# Changing a nanobody against a TIGR02594 family protein

The surface this nanobody covered had two parts: a helical patch, and beside it a stretch of strands and loops. Both mixed nonpolar side chains with polar and charged ones. They belonged to a TIGR02594 family protein from Pseudomonadota, and the sequence here may be just one domain of it.

Target: MHRRAVLGGGMGALAIAVGGWRPAMASPPGVGIEEPVLFPEGKPVPTVEQILASLPRFQGGHPAYAKEIEKGRRIMEGCARDVAPMAVAQYFATLCGGALNEEYGDDAHLYAQEWPVRANPVIVDFFNATSTRVPNGDVTPWCAAFVNWCLWRSGAVDGTNSAASSSFRSWKLATTEPRPGDIVVFQHKHDAWKGHVGFFISRTAGGTYVLGGNQMPLRRDLPPGTYEARNTGEVNVKLLPDNGKDLKLHSFRTVDGLRGG

Starting nanobody: EVQLVESGGGLVQPGGSLRLSCAASGFPFKYLNLGWFRQAPGQEREFVALIRVSGSSTDYSDSARGRFTISRDNAKNTVYLQMNSLKPEDTGVYFCAAGFVHDELPEEAFAYWGQGTQVTVSS

Every structure and binding effect described here was computed, and none was measured. Numbering runs sequentially along each chain, with no antibody scheme.

At the start, the nanobody's first two binding loops, CDR1 and CDR2, lay against the helical patch, while CDR3 reached from there across the strands and loops. A script made each candidate from the best design so far, which we will call the working design.

## L32Y+V101P+H102T

We begin with three changes. In CDR1, L32 had no lasting contact with the target. In CDR3, V101 rested on target A93 and T94, and H102 on target V237.

The modelled interaction got weaker, so the starting design stayed. No reliable pose emerged. Proline may have constrained CDR3 awkwardly, but the three effects could not be separated.

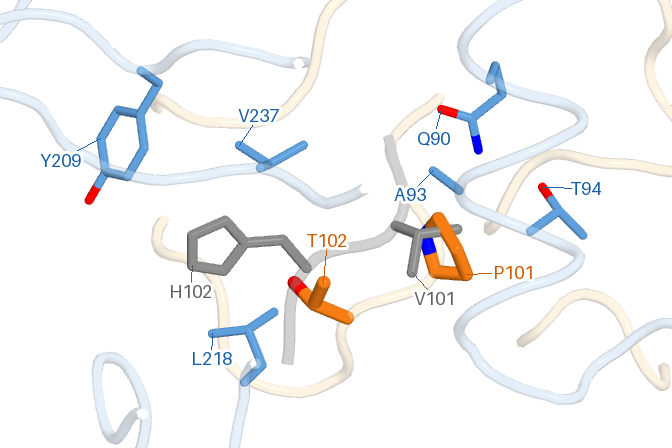
V101P and H102T near target A93, T94 and V237, with old side chains in gray, new ones in orange and target residues in blue. These views use one predicted model apiece and draw its polar contacts as dashes; only those that persist from model to model count as bonds in the text.

## E107A

Next came a CDR3 glutamate with no regular partner on the target.

Computed binding went up, and E107A entered the working design. The alanine had no partner either, although binder Y31 gained a backbone hydrogen bond to target T94. Removing a charge may have helped indirectly; local contacts did not explain the gain.

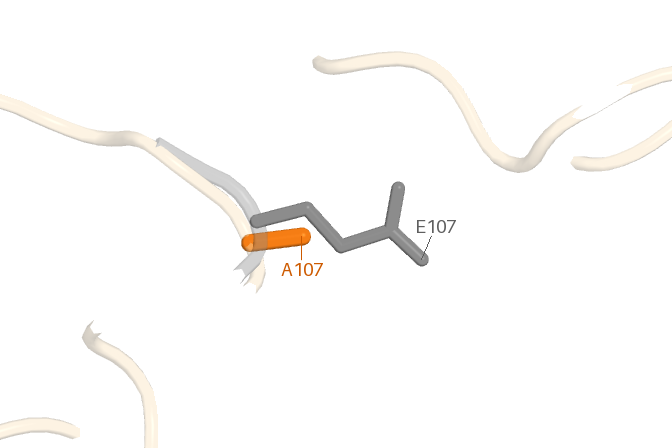
E107A, with no target residue close enough to be drawn.

## F27L+V101I

In CDR1, F27 lay against target A87 and Q90, while V101 in CDR3 now only grazed target V237.

This pair was predicted to weaken binding greatly and was dropped. The complex could not be placed with confidence. Both changes preserved nonpolar character, so shape may have mattered, perhaps the loss of a flat ring against the helix.

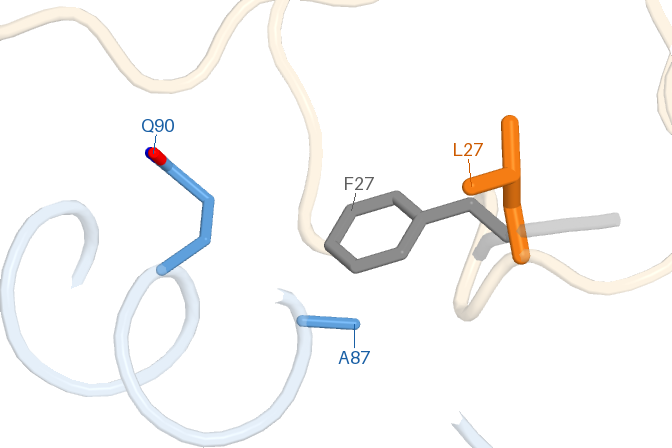
F27L beside target A87 and Q90.

## H102T+P106A

Both of these CDR3 residues made glancing contacts, H102 with target V237 and P106 with target Y209.

The modelled interaction got stronger, and both changes were kept. Neither new residue held a steady contact. Binder Y112 gained packing on target P180, while Y31 lost its hydrogen bond to target T94 and its contact with L100. The loop may have settled more comfortably. Notice that H102T had also appeared in a weaker candidate, so its own contribution remained unknown.

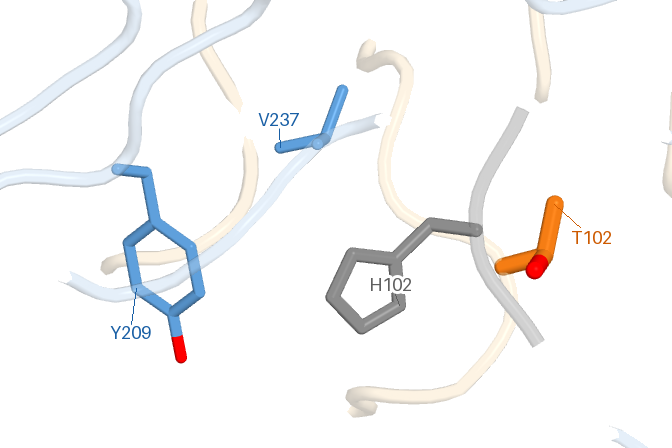
H102T near target Y209 and V237.

## V53A+F100V+E104S

In CDR2, V53 touched target T94 and A99. In CDR3, F100 sat against target M86, Q90 and I201, and E104 against target Y209.

Computed binding went down, and the working design stood. In a shifted pose, A53 and S104 only brushed the old partners. V100 kept target Q90 but exchanged M86 and I201 for A93 and L211. Binder K30 gained a salt bridge to target E103, yet A111 and Y112 both left target P180. Three smaller side chains probably filled the interface less well.

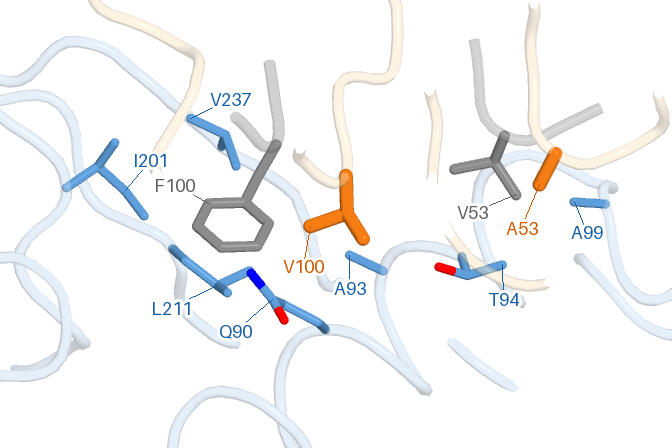
F100V and V53A among target Q90, A93, T94, A99 and L211.

## F27H+Y31K+Y112H

Here three aromatic residues changed. F27 touched target M86, A87 and Q90. Y31, also in CDR1, made a backbone hydrogen bond to target Q90 and leaned on Y91 and T94. Y112, in CDR3, met target M86 and P180.

The modelled interaction became far weaker, and the candidate was discarded. No trustworthy pose remained. More polar or charged replacements plausibly suited these packing sites poorly.

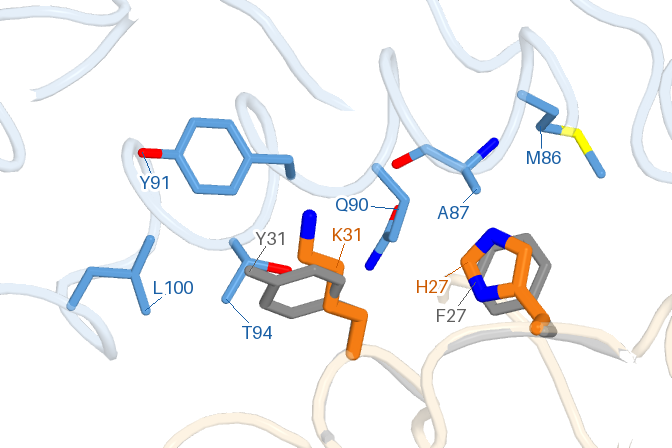
Y31K and F27H laid onto the earlier design's pose, near target M86, Q90, Y91 and T94.

## S56G+E104S+A111V

S56 in CDR2 had no stable contact. In CDR3, E104 rested on target Y209 and A111 on target P180.

Computed binding rose sharply, and all three changes were carried forward. V111 reached target I201 as well as P180, S104 skimmed target Y209 and P224, and G56 remained without a partner. Valine may have filled a nonpolar space better than alanine, although no candidate tested that change alone.

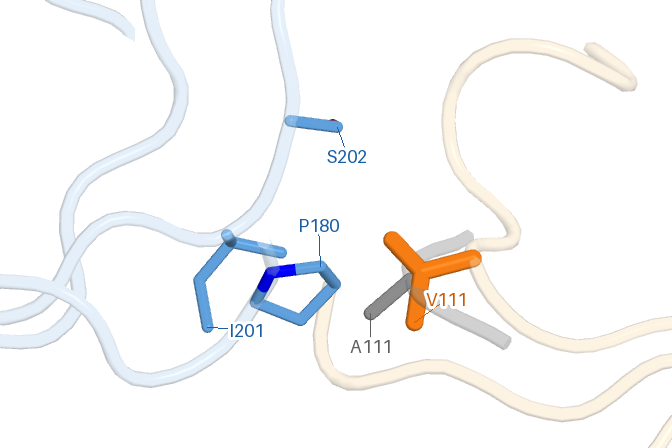
A111V beside target P180, I201 and S202.

## K30T+Y112H

K30 in CDR1 was in faint contact with target E103, and Y112 lay on target P180.

Together the changes were predicted to weaken binding markedly, and neither was kept. The new residues made no steady contacts, and binder F27 and P28 lost target M86 and A87, respectively. Tyrosine rings often stack well on proline, so losing that pairing was a plausible cost, though K30T may have contributed.

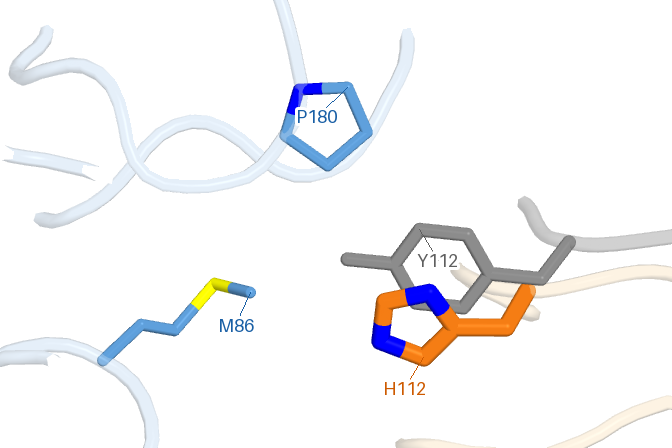
Y112H near target M86 and P180.

## V53A+F100V

These two changes returned on the newer working design, where V53 touched target T94 and F100 spanned target M86, Q90 and I201.

Computed binding fell steeply, and the pair was set aside. With no dependable pose, we can only infer that trimming both side chains removed useful nonpolar packing.

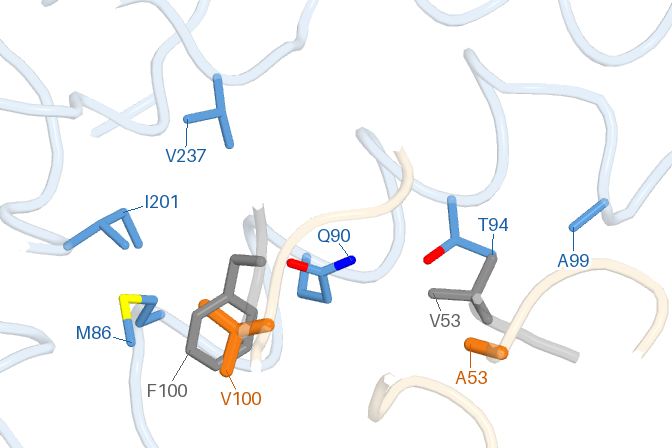
F100V and V53A with target M86, Q90, T94 and I201.

## S54K+V111G

S54 in CDR2 just reached target A99, while V111 nestled against target P180 and I201.

The modelled interaction got much weaker, leaving the working design unchanged. K54 formed a salt bridge with target E102, but G111 scarcely met the valine's partners. The pose moved, and CDR1 lost contacts with target M86 and A87. The new charge pair apparently could not offset the lost packing, and may itself have encouraged the shift.

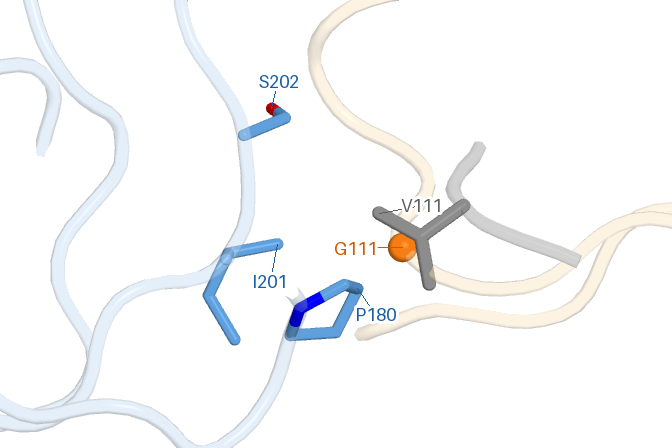
V111G beside target P180, I201 and S202.

## F100V

Now F100 changed alone. Its ring linked target M86 and Q90, in the helix, with I201, in a strand.

This was predicted to weaken binding substantially, so phenylalanine stayed. Valine retained target Q90 and I201 but missed M86, which binder F27 also lost as the pose shifted. Valine was probably too short to bridge the two surfaces fully, consistent with both earlier candidates that carried it.

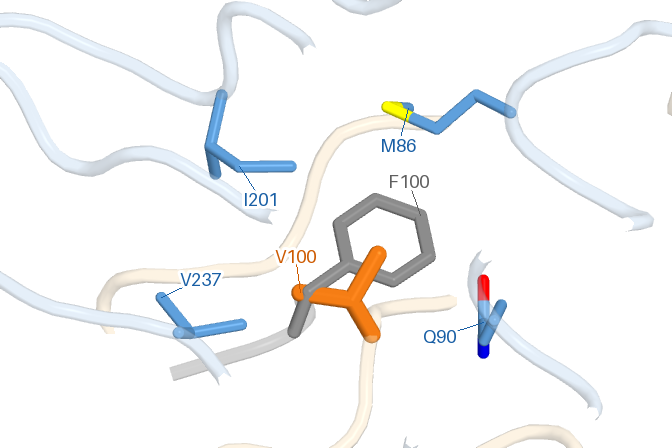
F100V among target M86, Q90, I201 and V237.

## S104T

In CDR3, S104 lightly touched target Y209 and P224. Threonine added a methyl group.

Computed binding went down, and serine was retained. T104 made the same faint contacts, so they offered no explanation for the decline.

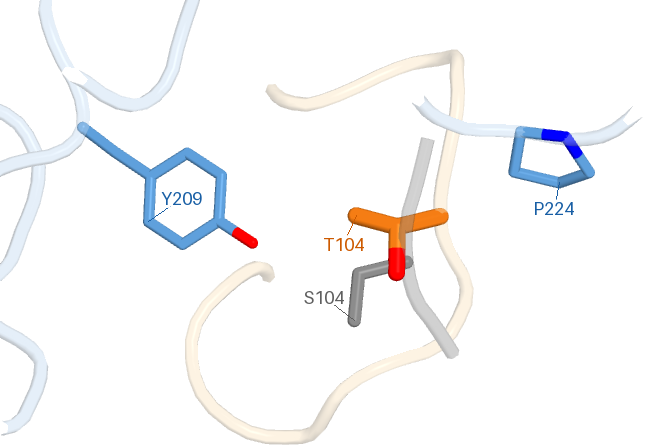
S104T near target Y209 and P224.

## P28T

In CDR1, P28 rested against A87 of the target helix.

The result was a far weaker modelled interaction, and the change was rejected. T28 had no steady partner, and in the altered pose its neighbour F27 lost target M86, A87 and Q90. New contacts from binder Y31 and V53 did not compensate. Proline's rigid backbone may have been holding F27 in position.

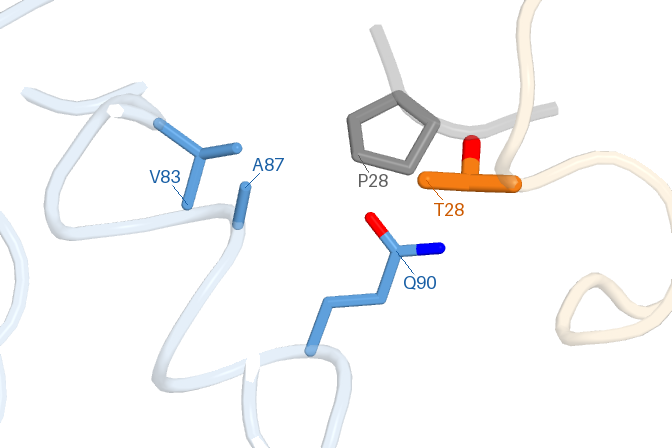
P28T near target V83, A87 and Q90.

## V111Y

V111, against target P180 and I201, was exchanged for a large aromatic residue.

Computed binding dropped a long way, and valine remained. Tyrosine touched the same partners, but binder F27 lost target M86 and Q90, and binder V101 lost target Y209. The extra bulk probably disturbed packing elsewhere. Together with the alanine and glycine versions, this suggested a space suited to an intermediate size.

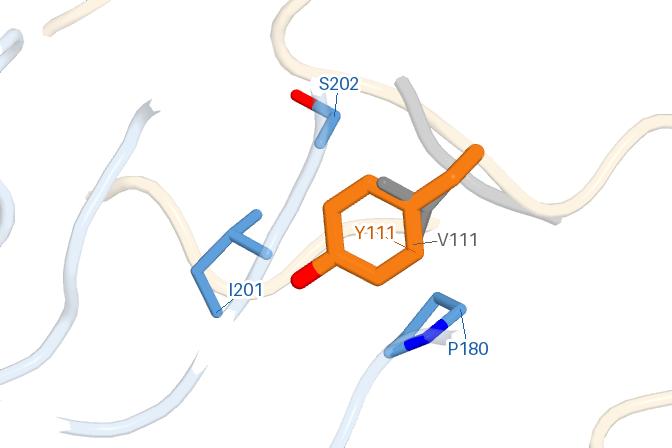
V111Y beside target P180, I201 and S202.

## Y31A+F100I

Y31 lay on target Y91 and T94, with its backbone hydrogen bond to target Q90. F100 contacted target M86, Q90 and I201.

The modelled interaction weakened greatly, and neither change was adopted. No pose could be assigned confidently. Removing two rings probably stripped packing from the helix, though the cost could not be divided between them.

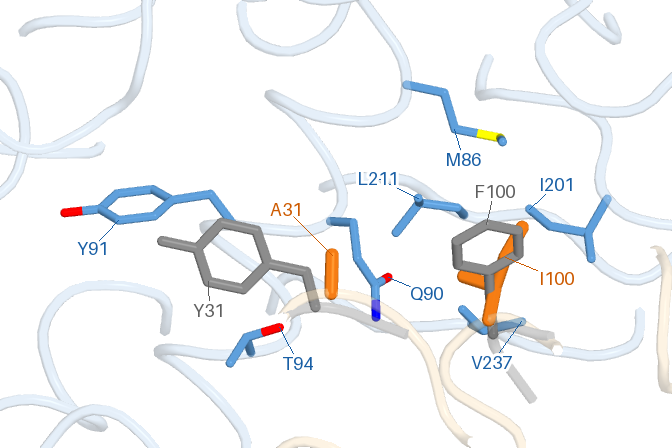
F100I and Y31A laid onto the earlier design's pose, near target M86, Q90, Y91, T94 and I201.

## S56G+H102T+E104S+P106A+E107A+A111V

These accumulated changes made the best design overall. Its predicted binding was far stronger than at the start, and its interface was modelled with confidence.

Final nanobody: EVQLVESGGGLVQPGGSLRLSCAASGFPFKYLNLGWFRQAPGQEREFVALIRVSGGSTDYSDSARGRFTISRDNAKNTVYLQMNSLKPEDTGVYFCAAGFVTDSLAAEAFVYWGQGTQVTVSS

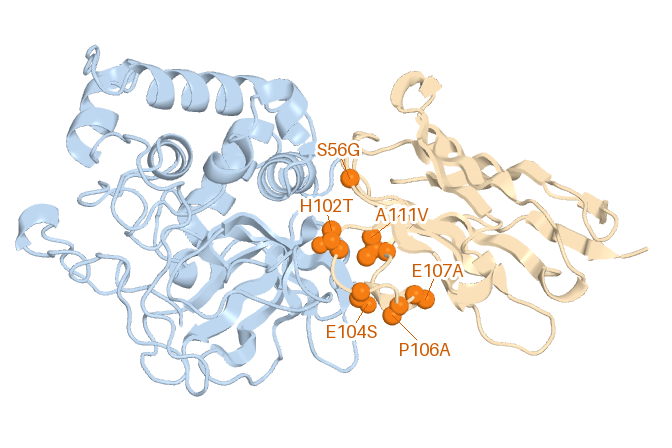
The whole final complex, with the target in pale blue, the binder in pale orange and side chains that differ from the start as orange spheres.

## What this target wanted from a binder

On the helical patch, the predictions favored aromatic residues: binder F27 against target M86, A87 and Q90, and binder Y31 against target Y91 and T94, with a backbone hydrogen bond to Q90. Those two were only changed in combinations. Single changes gave firmer support to a rigid proline at binder position 28 and a phenylalanine at 100, reaching from the helix to target I201. Binder V53 added nonpolar contact with target T94.

On the strands and loops, they favored a modest nonpolar side chain at binder position 111, with Y112 beside it on target P180. Binder V101 lay on target Y209, while D103 hydrogen-bonded to target Y227 and E108 made a backbone hydrogen bond to target S202. Smaller, uncharged residues were favored or tolerated at the loosely engaged binder positions 56, 102, 104, 106 and 107, with serine preferred over threonine at 104.

The predictions argued against shrinking the aromatic residues, replacing P28, or making position 111 either tiny or bulky. They also gave no reason to trade packing for a salt bridge, since both candidates that did so had weaker computed binding.